# A nanobody against a RovC-like DNA binding domain

The target was the bacterial T6SS transcription factor RovC-like DNA binding domain-containing protein.

Target sequence: MRVTISSLQDVPPQGAVVTEYDRRHMTQYMRLLDAAGEGASWQEAAQIILGLDAQKEPERVRLVHDAHLERARWLSSEGYRQLAAGRTG

Starting nanobody, numbered sequentially along the chain: QVQLQESGGGLVQAGGSLRLSCAASGSTSGALIMGWYRQAPGKEREFVAAIIGRVNTNYRDSVKGRFTISRDNAKNTVYLQMNSLKPEDTAVYYCAALVPEDDELKNYWGQGTQVTVSS

Here is the predicted structure of the unmutated complex.
């Protein structure tokens, strides 16, 4: 079993509400956070975690990586509360 | 299927310490977020601390510097070290985990453990 990876947008939906896009990419967000905390390069993280080829489109890949990492940081500091605040049963 | 079991609660004097543990049965190492919430009588459940991914932590402002969340990935267990306890920390403490299962994220909650801080 694996988490289904839907189509990656260049920039995640923005705002103060956790979206369905965010939920579908939550594993990628957590991996980006961990990679950044371990000092991995954006090229390495984008390739391994997001499946993007930094050599072919370095400027776009950098922007996609940075946008998703920024969203992941918001999820880590604020948005995660929306995930745990609701109860399941 | 994941079940969470808290332990380590009890009665302690103000200024004292307790360490809560939360063990996940079902042997999943896949939890993306684990954390602690608390609920005092007559109050809404409130966030206390979370560990997001492997090492990223977040705390309620009123517990920063006093509480520390940590995780033993090998045992799929999360801990809350509570130091400098105050009477206002008195509550039932709940462990929570966000786990990816199939195409969904699922929240699991423990039964809670009582922490009582006497003045």
């Amino acid at each position: 079993m694996r988490v289904t990876i839907s189509s990656l947008q260049d920039v995640p939906p923005q705002g103060a509400v956790v979206t369905e896009y965010d939920r579908r990419h939550m594993t990628q967000y957590m991996r980006l956070l961990d990679a950044a905390g371990e000092g991995a390069s954006w090229q390495e993280a984008a390739q391994i975690i997001l499946g993007l080829d930094a050599q072919k489109e370095p400027e776009r890949v950098r922007l996609v990586h940075d946008a998703h990492l920024e969203r992941a940081r918001w999820l880590s500091s604020e948005g995660y509360r929306q995930l745990a605040a609701g109860r399941t049963g | 299927q994941v079940q969470l079991q808290e332990s380590g609660g009890g009665l302690v004097q103000a200024g004292g310490s307790l360490r809560l543990s939360c063990a996940a049965s079902g042997s999943t190492s896949g939890a993306l977020i684990m954390g602690w919430y608390r609920q005092a009588p007559g109050k809404e459940r409130e966030f206390v601390a979370a560990i997001i991914g492997r090492v990223n932590t977040n705390y309620r402002d009123s517990v920063k510097g006093r509480f520390t969340i940590s995780r033993d990935n090998a045992k799929n267990t999360v801990y809350l070290q509570m130091n400098s306890l105050k009477p206002e920390d008195t509550a039932v403490y709940y462990c929570a985990a966000l786990v990816p299962e199939d195409d969904e994220l699922k929240n699991y909650w423990g039964q809670g453990t009582q922490v009582t801080v006497s003045s």

Every structure and outcome you will meet here was predicted by computation, and none was measured at the bench.

## CDR3 and CDR1

The first mutant swapped D to H at position 103 of the binder, and was predicted to perform on par with the starting design, which remained the incumbent. In CDR3, D103 had only grazed the target's T4, and histidine found no lasting partner.

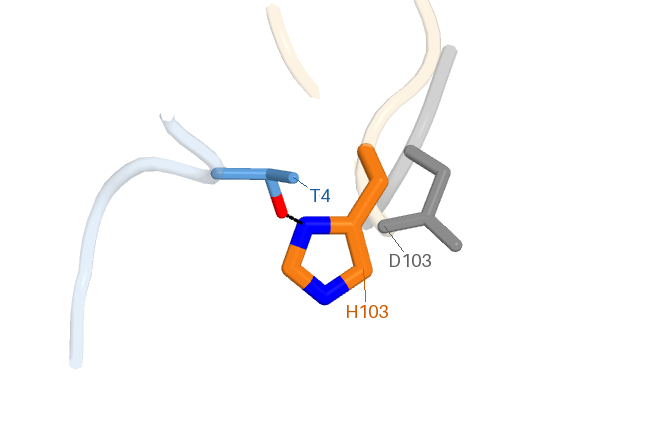
D to H at position 103, with the old side chain gray, the new one orange and target T4 blue. Each close-up shows one of several predicted models, with close polar atoms joined by dashes; the text counts only contacts that most of the models share.

With L to Q at position 32, the complex was expected to be far less stable. This CDR1 leucine had rested against the target's M26, T27 and M30, whereas the mutant could not be placed reliably. A polar amide probably suited those greasy methionines poorly.

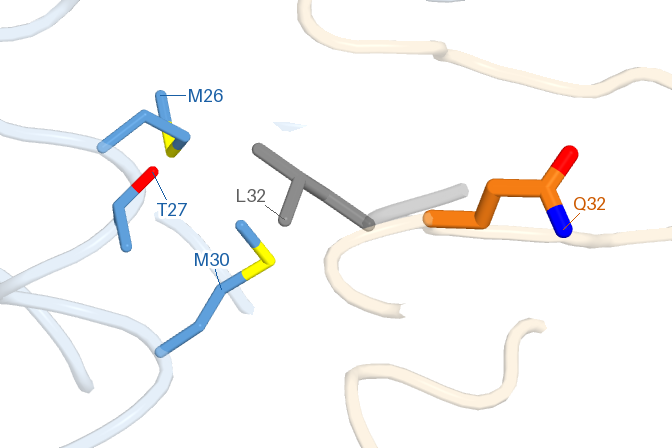
L to Q at position 32, with target M26, T27 and M30.

Swapping D to E at position 103 made little difference to predicted binding. The longer acid brushed the target's R2 and V3 instead of T4. Elsewhere, the binder's R54 lost its salt bridge to target D34, at no evident cost. The incumbent stayed.

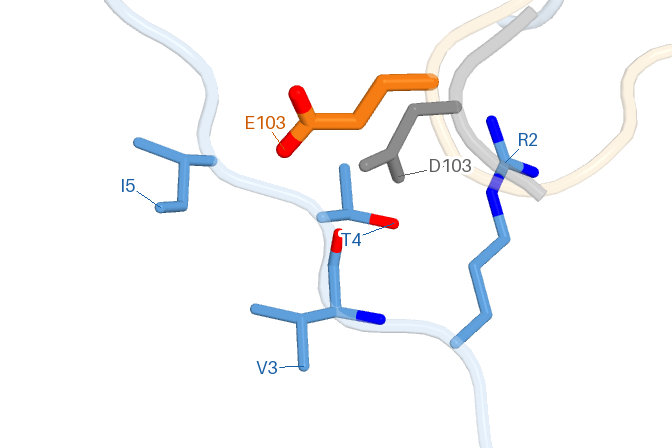
D to E at position 103, with target R2, V3, T4 and I5.

## CDR2 and CDR3

For R to G at position 54, the prediction was impaired binding. This CDR2 arginine had lain against target D34, made a backbone hydrogen bond to it, and formed salt bridges with D34 and E38. The mutant gave no trustworthy structure, but glycine had no charge to offer those acids.

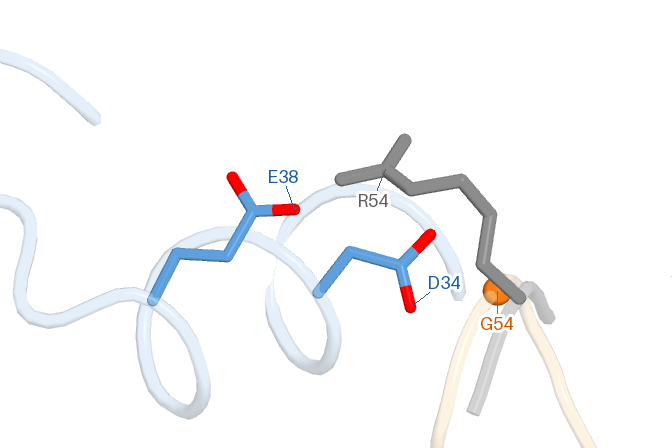
R to G at position 54, with target D34 and E38.

N to G at position 56 brought a large loss of predicted affinity. The asparagine had only skimmed the target's L33, D34 and S76, and the mutant's placement was uncertain, so the contacts did not explain the size of the drop. Perhaps glycine left CDR2 too flexible.

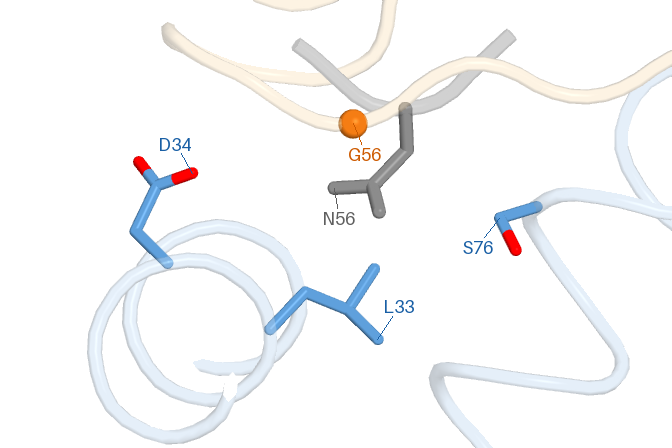
N to G at position 56, with target L33, D34 and S76.

The mutant with D to N at position 103 performed about as well as the incumbent in the model, and was not kept. The faint touch on target T4 disappeared, as did the salt bridge from binder R54 to target D34. Position 103 apparently had no need of a negative charge.

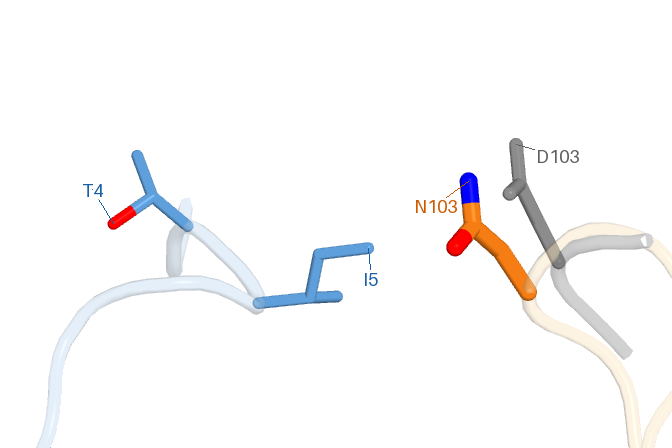
D to N at position 103, with target T4 and I5.

Given L to Y at position 105, the modelled complex became far less stable. The CDR3 leucine had nestled against the target's R23 and M26. No dependable arrangement emerged with tyrosine, so I can only suggest that its rigid ring was too large for that spot.

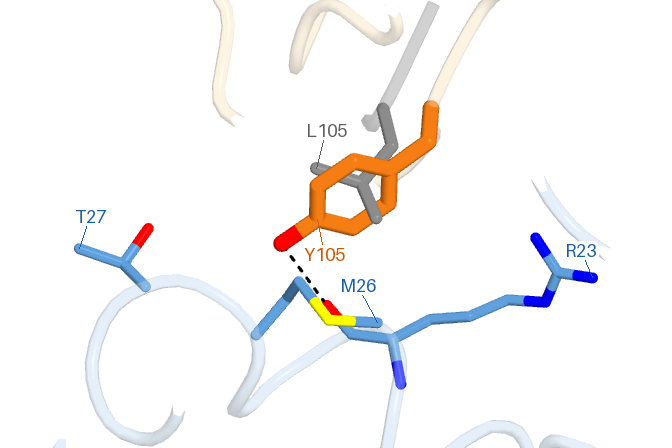
L to Y at position 105, with target R23, M26 and T27.

## CDR2 against the target's helices

Swapping I to F at position 52 made the nanobody a far better predicted binder, and this mutant became the incumbent. Phenylalanine met the same target residues as isoleucine, M30, S76 and Y80, and its broad ring plausibly filled the space between methionine and tyrosine more completely.

The surroundings shifted too. Binder I33 took over from L32 against target M30, and binder N56 settled onto target L33. The gain came even though binder N58 stopped leaning on target Y80 and binder R45 approached the like charge of target R87.

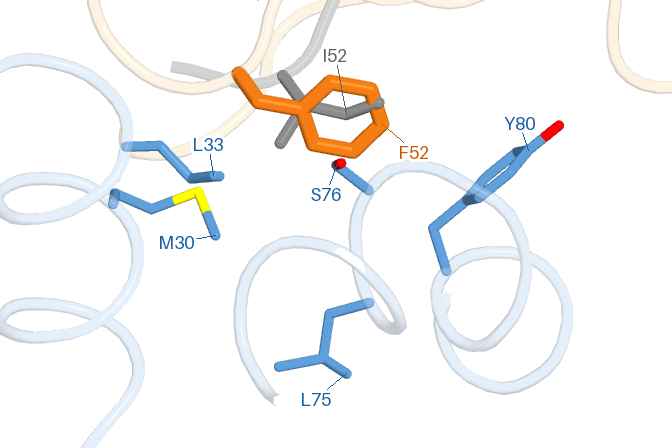
I to F at position 52, with target M30, L33, L75, S76 and Y80.

For G to N at position 53, the model returned severely impaired binding. Glycine had made only glancing contact with the target's M30 and D34, and the mutant had no convincing placement. The loop may have needed a backbone shape that glycine adopts most easily.

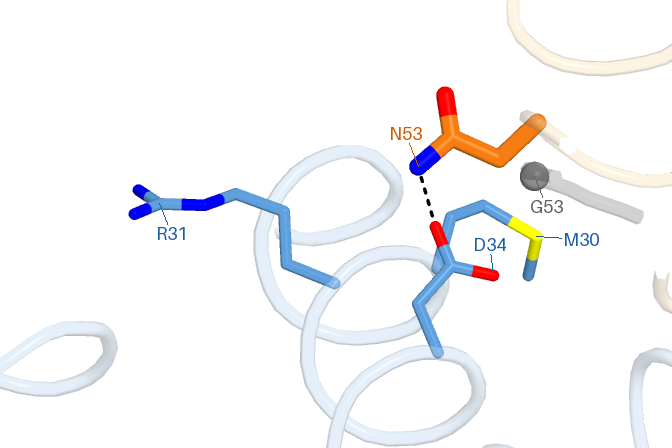
G to N at position 53, with target M30, R31 and D34.

G to F at position 53 meant a loss of predicted affinity. The ring lay against the target's M30, R31 and D34, more contact than glycine had made, but binder R54 lost its backbone hydrogen bond to D34. A side chain here seemed to disturb the neighbouring backbone.

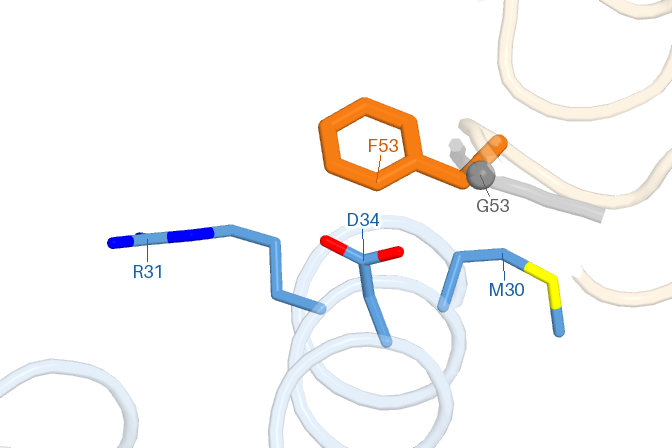
G to F at position 53, with target M30, R31 and D34.

The mutant carrying R to Y at position 54 was predicted to perform worse than the incumbent. Tyrosine kept the backbone hydrogen bond and contact with target D34, but gave up the salt bridges to D34 and E38, the likeliest cost. Farther off, binder A50 met target Y80, while binder R45 and W109 parted from target R87.

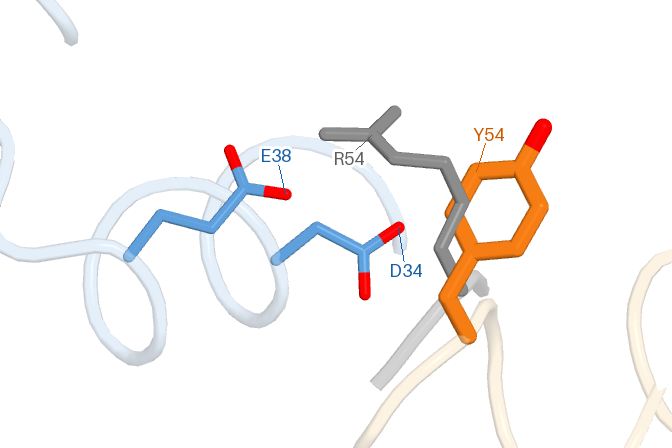
R to Y at position 54, with target D34 and E38.

Once the binder acquired V to I at position 55, the complex was computed to be more stable, and the swap joined F52 in the incumbent. Valine had hovered at the edge of the target's D34, G37 and E38. Isoleucine, a carbon longer, sat against G37, probably using the room a glycine leaves on a helix surface.

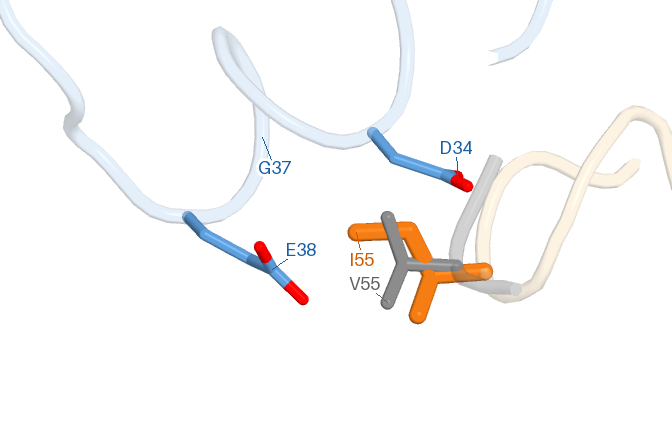
V to I at position 55, with target D34, G37 and E38.

Swapping R to N at position 54 made predicted binding far worse. Asparagine kept the backbone hydrogen bond and contact with target D34, and even added a hydrogen bond to it. Binder L32 and A50 also picked up target M30 and Y80, respectively. Apparently none of that made up for the positive charge and its salt bridges.

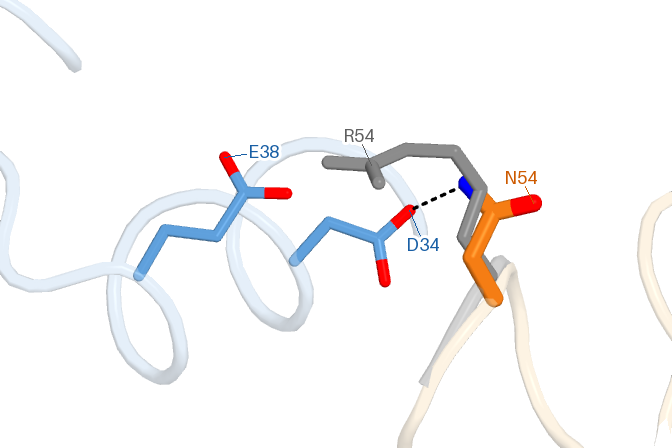
R to N at position 54, with target D34 and E38.

For N to V at position 56, the prediction was improved binding, and valine was carried forward. Both side chains rested on target L33, but a hydrophobic one was presumably better company for leucine. Next door, binder I55 gained contact with target E38.

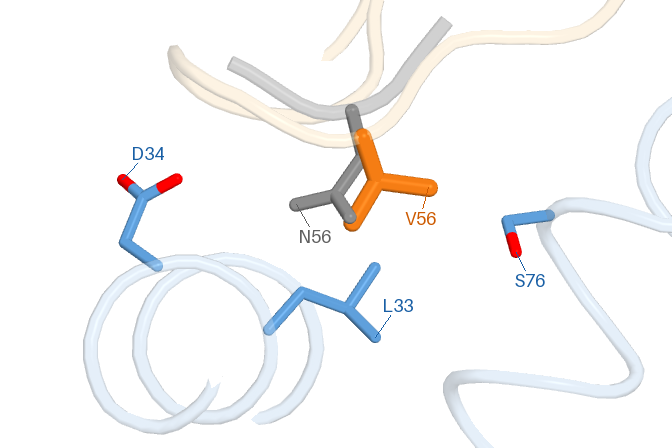
N to V at position 56, with target L33, D34 and S76.

R to K at position 54 left predicted affinity about level, so arginine stayed. In this incumbent, R54 no longer showed its salt bridges, and lysine reproduced both its contact with target D34 and the backbone hydrogen bond. Since only the uncharged replacements had lost ground, a positive charge near the target's acids seemed to be what counted.

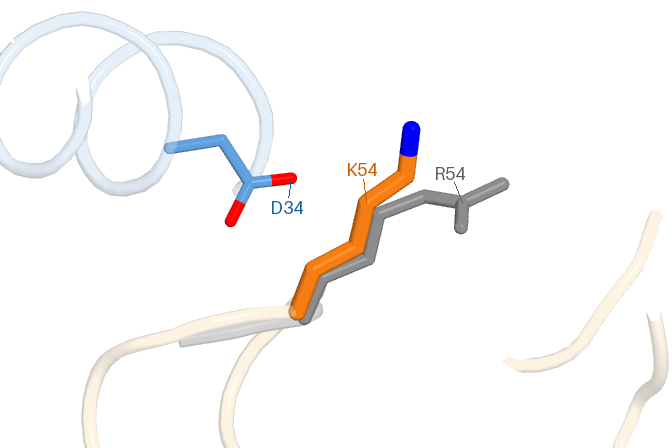
R to K at position 54, with target D34.

The mutant with V to T at position 56 was modelled as performing on par with the incumbent, which kept its valine. Threonine leaned on target L33 just as valine had. The two share a compact, branched shape, which may have mattered more than being strictly nonpolar.

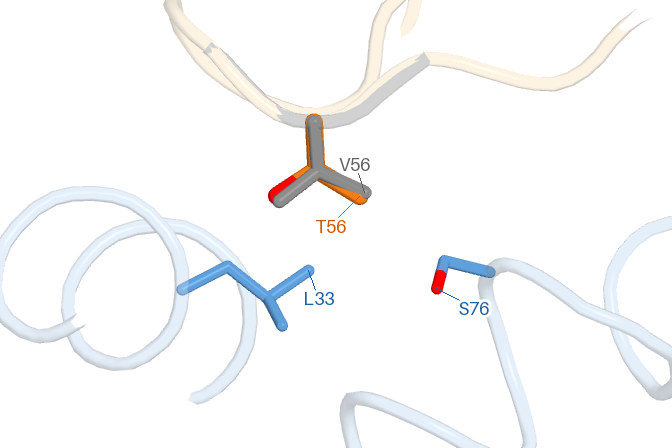
V to T at position 56, with target L33 and S76.

With I to N at position 55, the complex was expected to be less stable. Isoleucine by now covered the target's D34, G37 and E38, whereas asparagine scarcely reached D34. Binder L32 regained target M30, but that seemingly could not offset the lost coverage.

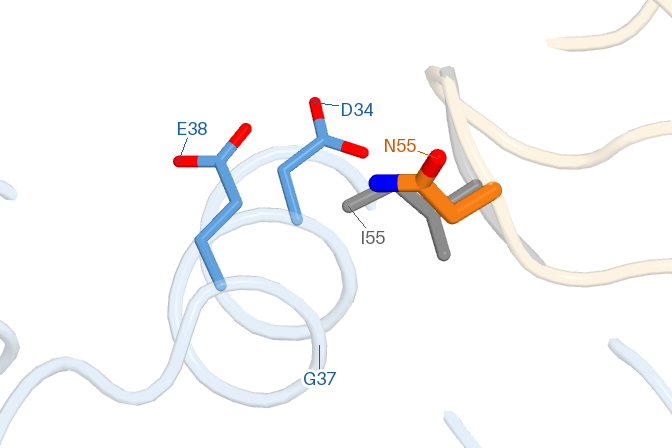
I to N at position 55, with target D34, G37 and E38.

## CDR1 and CDR3 around the target's T27

Swapping L to W at position 32 weakened predicted binding. Leucine had touched the target's M26 and T27, while tryptophan shifted to T27, M30 and R31. Binder I33, N58 and L98 gained contact with target M26, Y80 and L83, respectively, but binder N107 lost its hydrogen bond to the L83 backbone. The bulky ring may have nudged the whole interface out of its better fit.

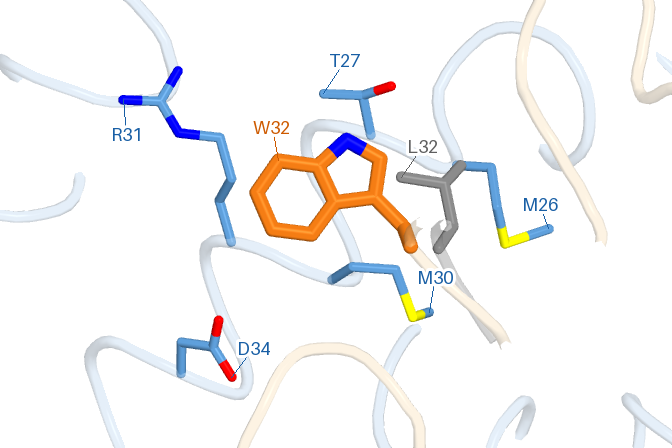
L to W at position 32, with target M26, T27, M30, R31 and D34.

P to E at position 100 produced essentially no change in predicted affinity, and proline stayed. This CDR3 residue went from lightly touching target T27 to hydrogen bonding with it. The new bond perhaps only repaid the cost of drawing glutamate away from water.

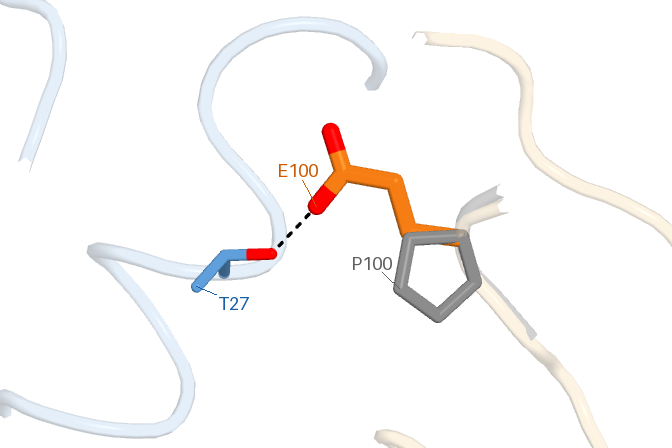
P to E at position 100, with target T27.

## The whole interface

The best design combined three CDR2 swaps: I to F at position 52, V to I at position 55 and N to V at position 56. Its predicted binding was far better than that of the start, and its interface was modelled with confidence.

Final sequence: QVQLQESGGGLVQAGGSLRLSCAASGSTSGALIMGWYRQAPGKEREFVAAIFGRIVTNYRDSVKGRFTISRDNAKNTVYLQMNSLKPEDTAVYYCAALVPEDDELKNYWGQGTQVTVSS

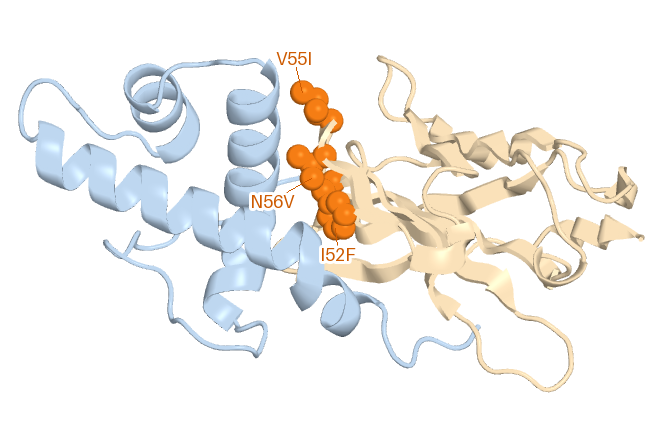
The final complex, with the target pale blue, the binder pale orange and side chains that differ from the start as orange spheres.

So what did this target want from a binder? In CDR2, the predictions favored an aromatic F52 against the target's M30, S76 and Y80, then glycine at 53, and arginine or lysine at 54 beside target D34. They preferred isoleucine at 55 over target G37, and a small branched valine or threonine at 56 against target L33.

Around target M26, they favored the binder's medium-sized, nonpolar L32 and L105. Binder N58 and N107 made hydrogen bonds to the target's backbone, and framework Y37, F47 and W109 met target A84, Y80 and R87, respectively, though no swap tested those positions. Binder positions 100 and 103 were indifferent to the swaps tried.

As for what to avoid in the binder, the predictions argued against large rings at 32 or 105, polar amides at 32 or 55, a side chain at 53, an uncharged residue at 54 and glycine at 56.